The target is an Ig-like domain-containing protein from Salmoninae: GEPSMELLLVPNEELSGSGTQKLMCSGRGFNPQIKWLSGSNQRSAADNERRMREDGHVAVTSHITVTQQEWNEGKDFICEVIDKDLQKIVRKSTSLCTGSL

The starting binder is a nanobody, numbered sequentially along its chain: QVQLVESGGGLVQPGGSLRLSCAASRSLFDFYEMGWYRQAPGKERESVASHFSGRPPSYADSVKGRFTISRDNAKNTVYLQMNSLKPEDTAVYYCTTQLRGSLELSWGQGTQVTVSS

The predicted pose of the binder on its target:
């Protein structure tokens, strides 16, 4: 198998302050971890959650918050789901100009 | 499936230059993204350069201004020009691609770059 993933824009709410965009990534595999990139530079996540499912698969969820300036500049934000047991990386990217592709 | 073959690595002095090549088994137009990662001893693989279709290339801050990704569509080849090399650039360099419609990165076997006097 290979890890699965989703990358979504979180609707802007008045929770973390004005002028930001929140992104959410989720992944599923045997030993998945999430890494965020802005272009080729790693970004720290705002939070991360990890849950083992009854079938032995692991689900991970992570969020980042990016400034409105970065978002409006059209920077690419990438979520990588890395599964060391499967030795595979899957990824998806998003930006203001392209959406999630 | 994609086969990627890197070449051009070697031993070089600090301040020197190398050009890495990556020959792909498919047309470069089939790829949503082409890029380069590296792995130094004892470290995790890290992105160095990334080029999404229709977007300008992106570079890690540590190499920006020194490294340039480019391509030759007729030869199905991606390049990484590395100038002003530093000892901290020593690593195995991997060419990566992502086919359109796929989430998975394809990887080459890597080429060693060693920057040492």
């Amino acid at each position: 198998g290979e890890p699965s993933m989703e990358l979504l824009l979180v609707p802007n709410e008045e929770l973390s302050g004005s002028g930001t965009q929140k992104l959410m990534c989720s992944g599923r595999g045997f030993n998945p971890q999430i890494k965020w990139l802005s272009g080729s530079n790693q970004r720290s996540a705002a939070d991360n959650e990890r849950r083992m499912r009854e079938d032995g698969h692991v689900a991970v969820t992570s969020h980042i918050t990016v400034t409105q300036q970065e978002w409006n500049e059209g920077k690419d934000f990438i979520c990588e789901v890395i599964d060391k047991d499967l030795q595979k990386i899957v990824r998806k990217s998003t930006s203001l100009c392209t959406g999630s592709l | 499936q994609v086969q990627l073959v890197e070449s051009g690595g070697g031993l070089v002095q600090p301040g020197g230059s190398l050009r890495l090549s990556c020959a792909a088994s498919r047309s470069l137009f089939d790829f949503y993204e082409m890029g380069w990662y590296r792995q130094a001893p004892g470290k995790e693989r890290e992105s160095v350069a990334s080029h999404f279709s229709g977007r300008p290339p992106s570079y890690a801050d540590s190499v920006k201004g020194r490294f340039t990704i480019s391509r030759d569509n007729a030869k199905n080849t991606v390049y990484l020009q590395m100038n002003s090399l530093k000892p901290e650039d020593t690593a195995v360099y991997y060419c990566t691609t992502q086919l359109r419609g796929s989430l998975e990165l394809s990887w080459g076997q890597g080429t060693q770059v060693t920057v040492s006097s």

All structures and binding outcomes below are computed predictions, not measurements.

## Mutant 1: S50L/L105E

The binder's Ser50, in CDR2, grazes target Ser40 and Arg91. Leu105, in CDR3, lies against target Ile89 and Arg91 and forms a backbone hydrogen bond with Ile89. With S50L/L105E, predicted binding comes out far weaker than for the parent, the best design so far. No reliable pose emerges. Glutamate probably suits the nonpolar Ile89 poorly, though added bulk at position 50 may also matter.

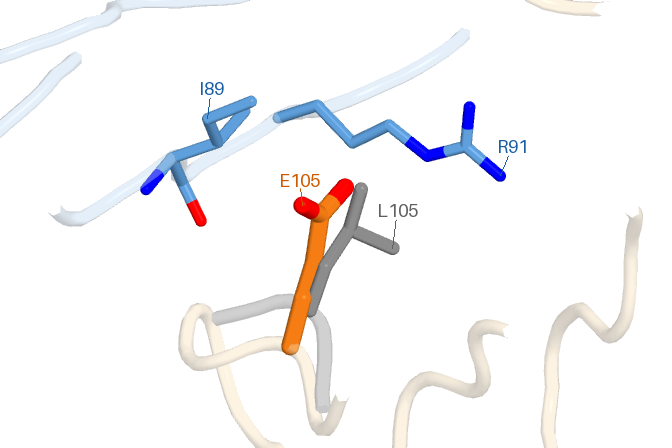
L105E laid onto the parent's pose beside Ile89 and Arg91, with the old side chain gray, the new one orange and target residues blue. Dashes in these pictures mark polar contacts in a single prediction; the text counts only contacts that most of the models share.

## Mutant 2: E33D/F52L/S58T

The binder's Glu33, in CDR1, forms a salt bridge with target Arg91. In CDR2, Phe52 rests on target Ile78 and Ser93, and Ser58 on Gly39. Swap in E33D/F52L/S58T and the nanobody is predicted to be a much weaker binder. Its placement is uncertain, leaving no contacts to show which of these modest changes is responsible.

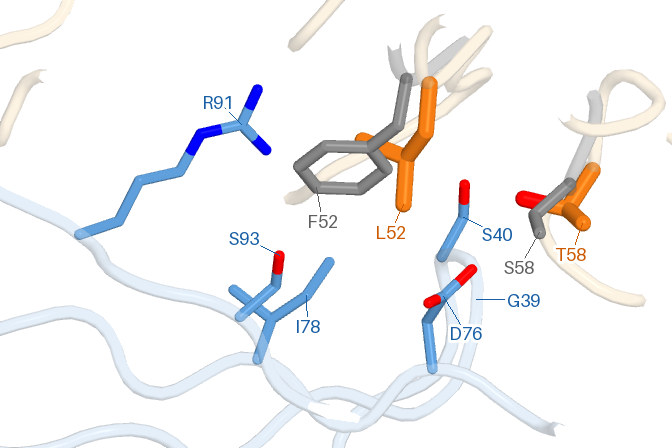
F52L and S58T with target Gly39, Ser40, Ile78 and Ser93.

## Mutant 3: S50Y/L105T

The binder's Ser50, lightly touching target Ser40 and Arg91, becomes aromatic, and Leu105, against Ile89, becomes smaller and more polar. The computed effect of S50Y/L105T on binding is strongly detrimental. No dependable complex is found. Tyrosine may crowd its site, and threonine may cover Ile89 less well.

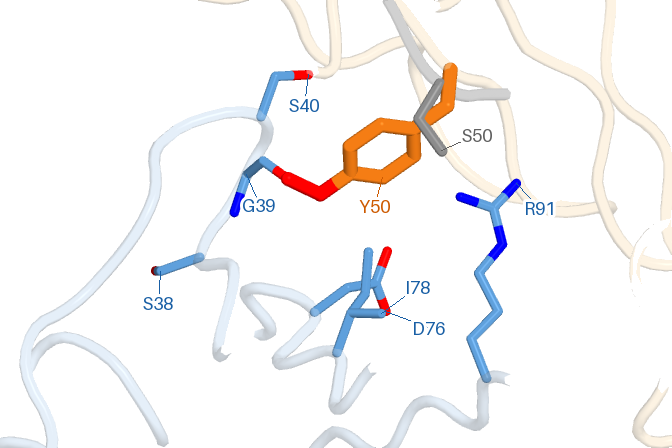
S50Y near target Gly39, Ser40, Ile78 and Arg91.

## Mutant 4: E33N/S102D/L103D

The binder's Glu33 pairs with target Arg91. In CDR3, Ser102 has no steady contact, while Leu103 touches target Met5, Val90 and Lys92 and bonds backbone to backbone with Arg91. The E33N/S102D/L103D mutant is predicted to bind about as tightly as the parent.

Asn33 only brushes Arg91, and Asp102 stays free. Asp103 gives up Met5, keeps the other contacts and adds a salt bridge to Lys92. Binder Phe52 also reaches Asp76, and Ser58 hydrogen-bonds to Ser40. These gains may offset the losses.

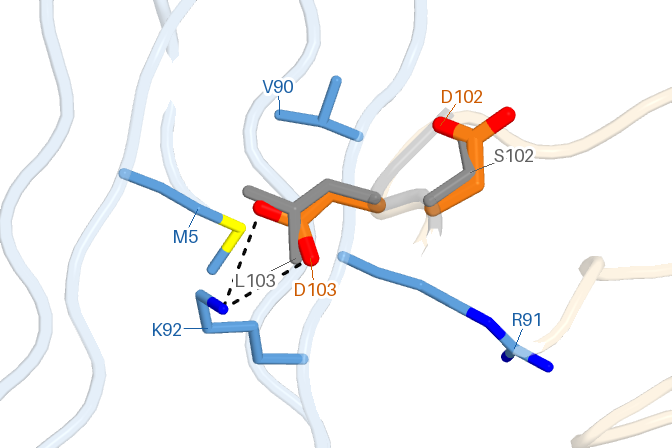
L103D and S102D with target Met5, Val90, Arg91 and Lys92.

## Mutant 5: R55F/S58T/L105T

The binder's Arg55, in CDR2, forms a salt bridge with target Asp76 and a hydrogen bond to the Gly74 backbone. Ser58 meets target Gly39, and Leu105 meets Ile89. The prediction for R55F/S58T/L105T is a large loss of binding, with no trustworthy pose. Phenylalanine can make neither of arginine's polar bonds, but the other two changes could contribute.

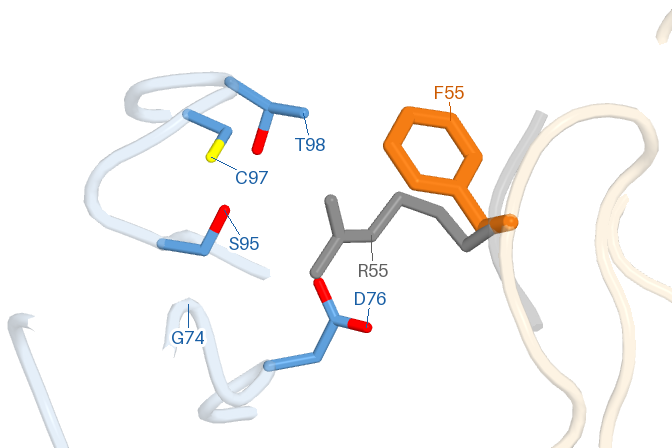
R55F laid onto the parent's pose near target Gly74 and Asp76.

## Mutant 6: L103P/L105V

The binder's Leu103 and Leu105 form backbone hydrogen bonds with target Arg91 and Ile89, respectively, along a strand. Against the parent, L103P/L105V loses heavily on predicted affinity. The binding mode is unresolved. Proline lacks an amide hydrogen and may disrupt the backbone pairing, while valine has less reach than leucine.

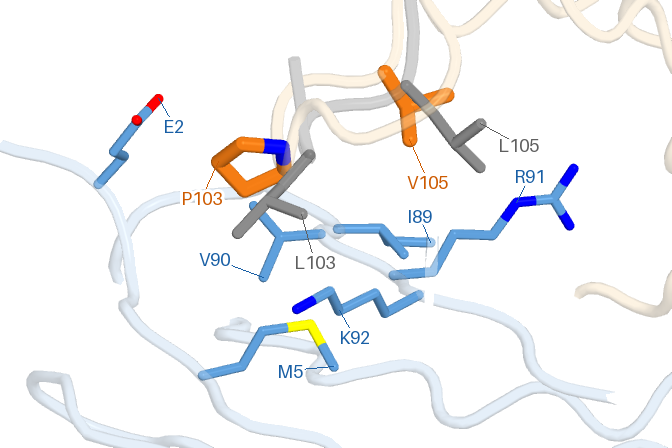
L103P and L105V laid onto the parent's pose along target Ile89 to Lys92.

## Mutant 7: F29S/S102D/L103D

The binder's Phe29, in CDR1, and Ser102 have no steady target contacts, while Leu103 lies against Met5, Val90 and Lys92. With F29S/S102D/L103D, predicted binding comes out far stronger, and this mutant becomes the parent.

Ser29 and Asp102 remain free. Asp103 again trades Met5 for a salt bridge with Lys92, and binder Glu104 no longer sits near the like charge of target Glu2. Unlike mutant 4, this one keeps the Glu33 salt bridge and carries Ser29. Either difference could matter, so the aspartates cannot take sole credit.

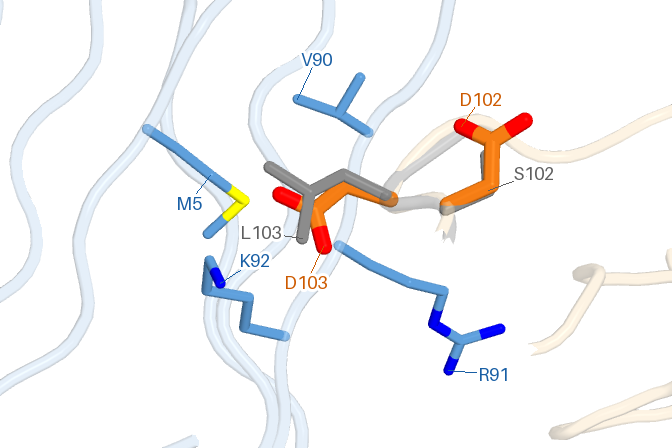
L103D and S102D beside target Met5, Val90, Arg91 and Lys92.

## Mutant 8: E33D/F52Y

The binder's Glu33 pairs with target Arg91, and Phe52 touches Ile78 and Ser93. Swap in E33D/F52Y and the nanobody is expected to bind much like the parent, which is retained. Asp33 preserves the salt bridge, and Tyr52 keeps Ile78 but loses Ser93. Binder Ser58 gains a hydrogen bond to the Ser40 backbone, and Glu104 touches Val90. Conserving the charge and the ring appears to leave the interface largely intact.

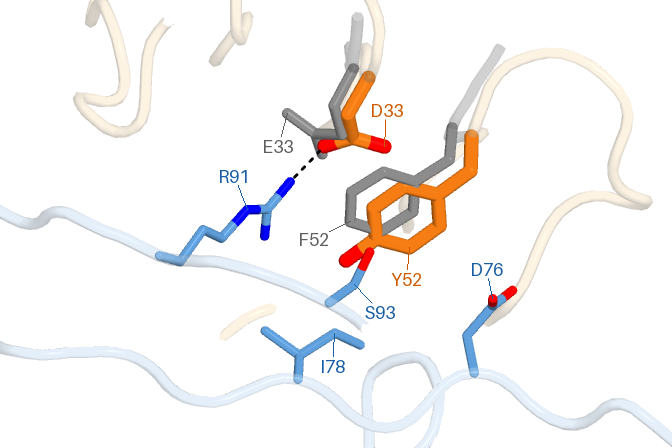
F52Y and E33D with target Ile78, Arg91 and Ser93.

## Mutant 9: Y59L/D103L

The binder's Tyr59, in CDR2, skims target Ser40 and Asn41, and Asp103 pairs with Lys92. The computed effect of Y59L/D103L on binding is neutral, so the parent stays. Leu59 remains peripheral. Leu103 loses the salt bridge but keeps the backbone bond and its contacts with Val90 and Lys92. Binder Ser58 gains hydrogen bonds to Ser40, and Arg55 settles against Asp76. The Lys92 salt bridge therefore seems dispensable, or at least replaceable.

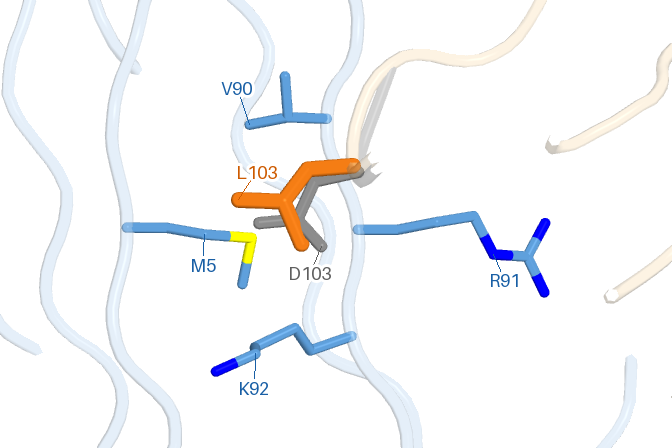
D103L with target Val90, Arg91 and Lys92.

## Mutant 10: E33D/S50K/S58G

The binder's Glu33 pairs with target Arg91, Ser50 sits near Ser40 and Arg91, and Ser58 rests on Gly39. The E33D/S50K/S58G mutant is predicted to bind far less tightly than the parent.

Asp33 holds the salt bridge. Lys50 reaches Gly39 and Ile78 but brings positive charge close to Arg91. Gly58 loses Gly39, and binder Phe52 loses both Ile78 and Ser93. Repulsion and crowding by the lysine are plausible causes, although the glycine may share the blame.

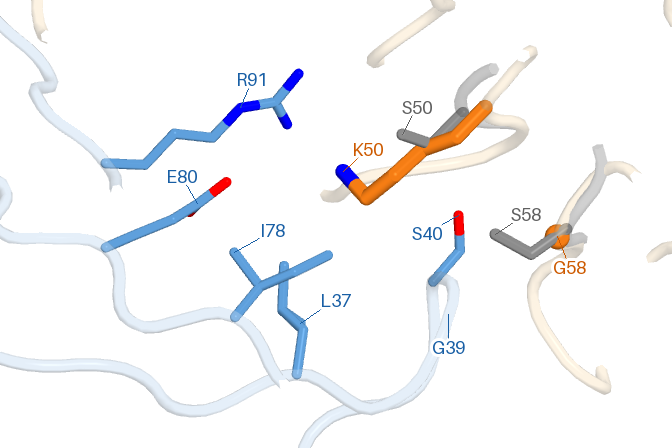
S50K and S58G with target Gly39, Ser40, Ile78 and Arg91.

## Mutant 11: D103E/L105Q

The binder's Asp103 contacts target Val90 through Lys92, and Leu105 lies against Ile89 and Arg91. The prediction for D103E/L105Q is a large loss of binding. The mutant cannot be placed with confidence. Glutamate keeps its charge but reaches farther, and glutamine puts a polar group where leucine offered a nonpolar surface. Either may disturb the fit along this strand.

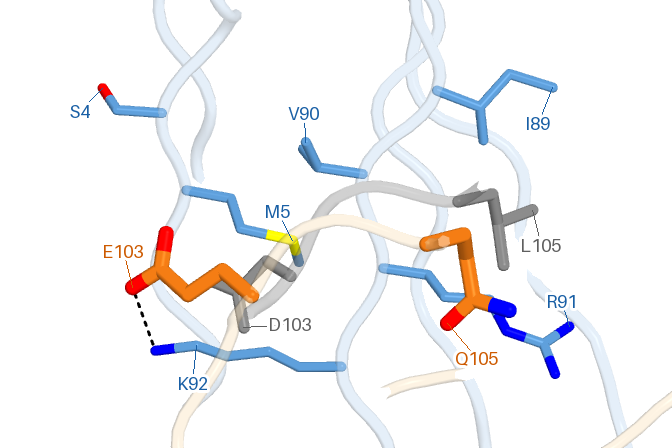
D103E and L105Q beside target Ile89, Val90, Arg91 and Lys92.

## Mutant 12: R55L/D103S/E104V

The binder's Arg55 pairs with target Asp76 and Asp103 with Lys92, while Glu104, in CDR3, leans on Lys88. Against the parent, R55L/D103S/E104V loses heavily on predicted affinity, and no convincing pose results. Three charges that complement their target neighbours disappear together. Since mutant 9 tolerates an uncharged residue at 103, the other two changes are the likelier causes.

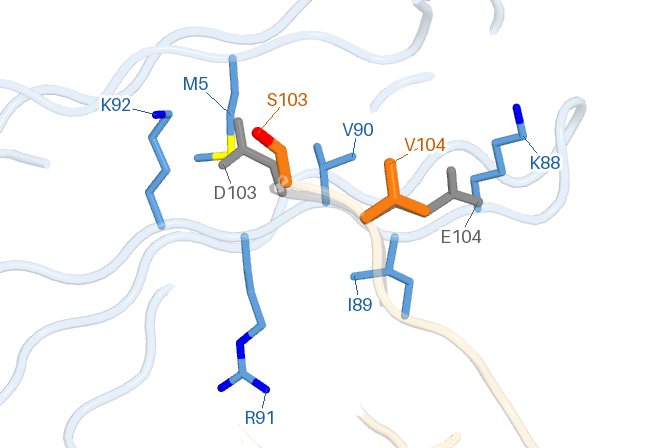
D103S and E104V laid onto the parent's pose near target Lys88, Val90 and Lys92.

## Mutant 13: R55Y/L105G

The binder's Arg55 engages target Gly74 and Asp76, and Leu105 covers Ile89. With R55Y/L105G, predicted binding comes out far weaker than for the parent. No clear binding mode remains. Tyrosine cannot form the salt bridge, and glycine removes the side chain facing Ile89, so two separate anchors are probably weakened.

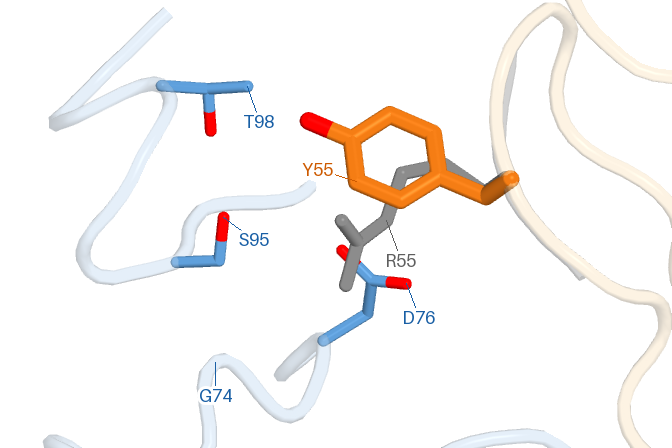
R55Y laid onto the parent's pose near target Gly74 and Asp76.

## Mutant 14: Y32F/R55K

The binder's Tyr32, in CDR1, hydrogen-bonds to target Ser93, and Arg55 bonds to Gly74 and Asp76. Swap in Y32F/R55K and the nanobody is expected to bind about like the parent, which is kept. Phe32 loses its hydrogen bond but touches target Leu101. Lys55 keeps the Asp76 salt bridge and exchanges the Gly74 hydrogen bond for one with Ser95. Positive charge at 55 seems to matter more than arginine's particular shape.

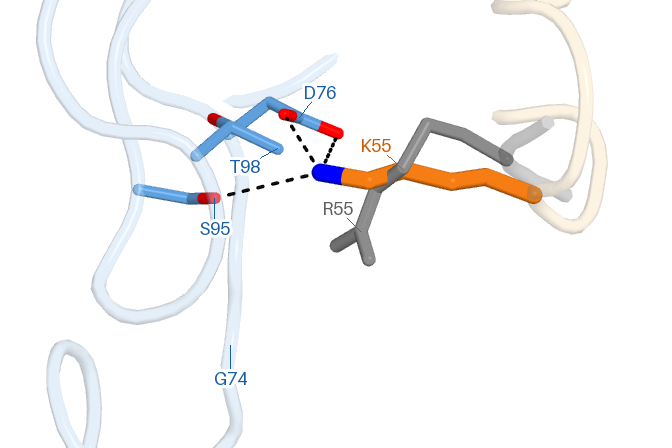
R55K with target Gly74, Asp76 and Ser95.

## Mutant 15: Y59K/L105N

The binder's Tyr59 makes only glancing contact with target Ser40 and Asn41, whereas Leu105 sits against Ile89 and Arg91. The computed effect of Y59K/L105N on binding is strongly detrimental, and the pose is uncertain. Position 59 accepts leucine in mutant 9, so suspicion falls mainly on the polar Asn105, though the new lysine is not cleared.

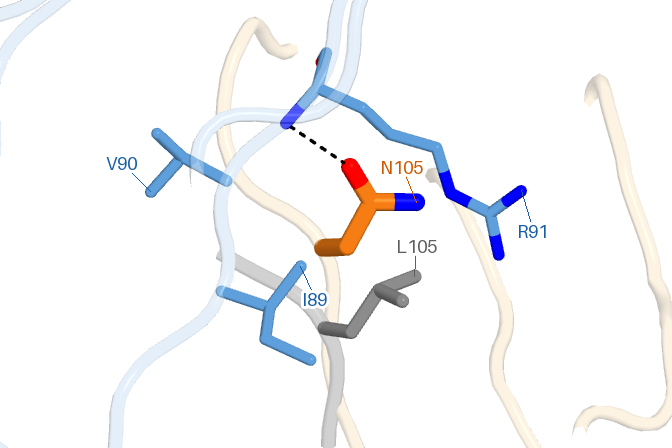
L105N beside target Ile89, Val90 and Arg91.

## Mutant 16: S53T/D103E

The binder's Ser53, in CDR2, has no steady contact. Asp103 touches target Val90, bonds to the Arg91 backbone and pairs with Lys92. The S53T/D103E mutant is predicted to bind less tightly than the parent. Thr53 remains free, and binder Ser58 gains a hydrogen bond to Ser40. Glu103 keeps the salt bridge and backbone bond but loses Val90, which both aspartate and leucine touch. That loss may explain the decline, although an indirect effect of Thr53 is possible.

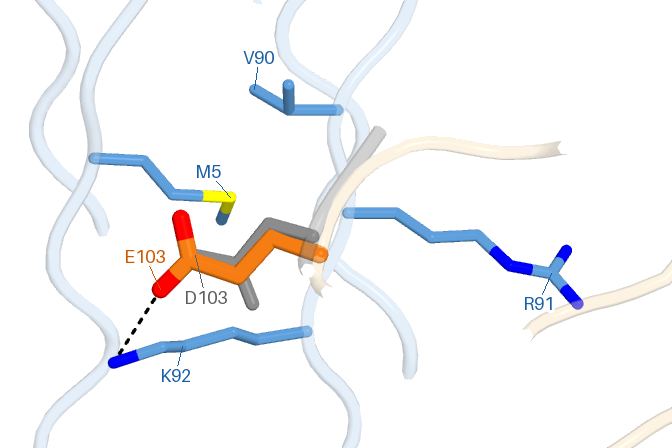
D103E with target Val90, Arg91 and Lys92.

## Mutant 17: E33N/F52L

The binder's Glu33 pairs with target Arg91, and Phe52 rests on Ile78 and Ser93. The prediction for E33N/F52L is a gain in binding, and this mutant becomes the parent.

Asn33 only grazes Arg91, and Leu52 shifts to Asp76. Binder Ser58 gains a hydrogen bond to Ser40, while framework Tyr37 loses one to Arg91. The contacts do not readily explain the gain. Both changes appear earlier in mutants that bring no improvement, so their value probably depends on context.

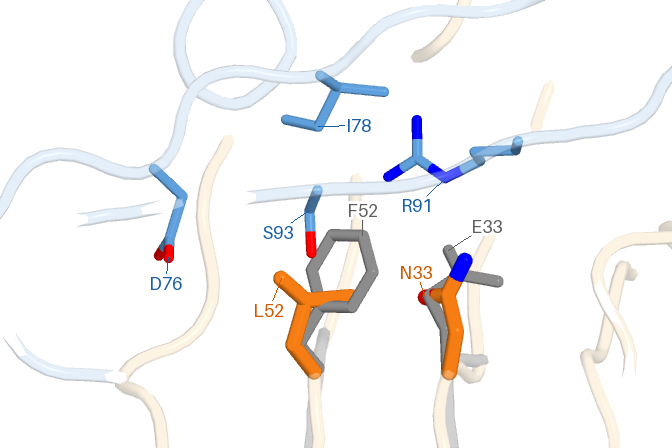
F52L and E33N with target Asp76, Ile78, Arg91 and Ser93.

## Mutant 18: S50N/L52A/E104D

The binder's Ser50 now hydrogen-bonds to target Arg91, Leu52 touches Asp76, and Glu104 lies against Lys88. Against the parent, S50N/L52A/E104D loses heavily on predicted affinity. No credible pose is obtained. Asparagine may be too large for the serine's site, while alanine and aspartate may fall short of their partners.

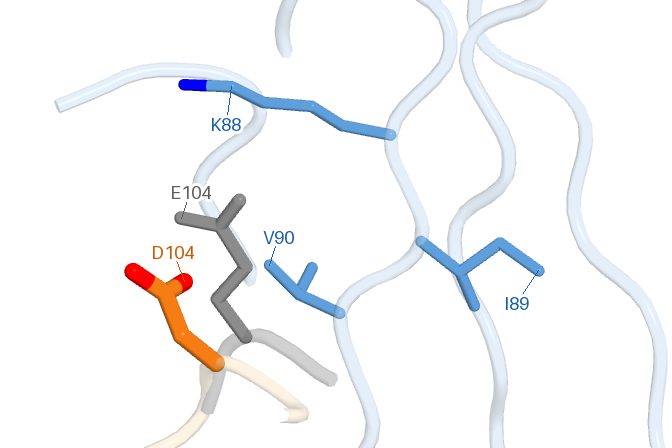
E104D near target Lys88, Ile89 and Val90.

## The resulting design

Mutant 17 is the best overall, carrying F29S/E33N/F52L/S102D/L103D relative to the start. It is predicted to bind far better than the starting nanobody, with moderate confidence in the modelled interface.

Its sequence is: QVQLVESGGGLVQPGGSLRLSCAASRSLSDFYNMGWYRQAPGKERESVASHLSGRPPSYADSVKGRFTISRDNAKNTVYLQMNSLKPEDTAVYYCTTQLRGDDELSWGQGTQVTVSS

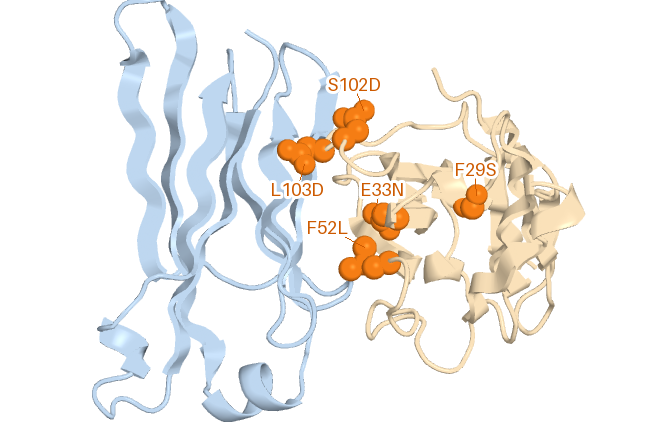
The final complex, with the target pale blue, the binder pale orange and side chains that differ from the start as orange spheres.

## What the target asks of a binder

The predictions favor a CDR3 that pairs its backbone with target Ile89 and Arg91. Binder Leu105 is best kept, beside Trp107, against Ile89: every mutant replacing it fares far worse, although each carries other changes. At 103, aspartate or leucine preserves contact with Val90 and Lys92, whereas glutamate and proline appear only in poorer mutants. The same caution supports keeping Glu104 against Lys88.

In CDR2, the predictions favor arginine or lysine at 55, facing target Asp76, and a small serine at 50, beside Arg91. Uncharged residues at 55 and larger or positive ones at 50 are best avoided. Ser58 suits the Gly39 and Ser40 loop. Positions 32, 33, 52 and 59 allow some variation, and a salt bridge to Arg91 is not required.

The binder's framework completes the modelled interface, with Tyr37 at target Glu80, Glu44 and Arg45 at Lys35, Ser47 at Ser40 and Asp61 at Asn41. These largely polar contacts are untested by mutation but persist from the first design to the final one.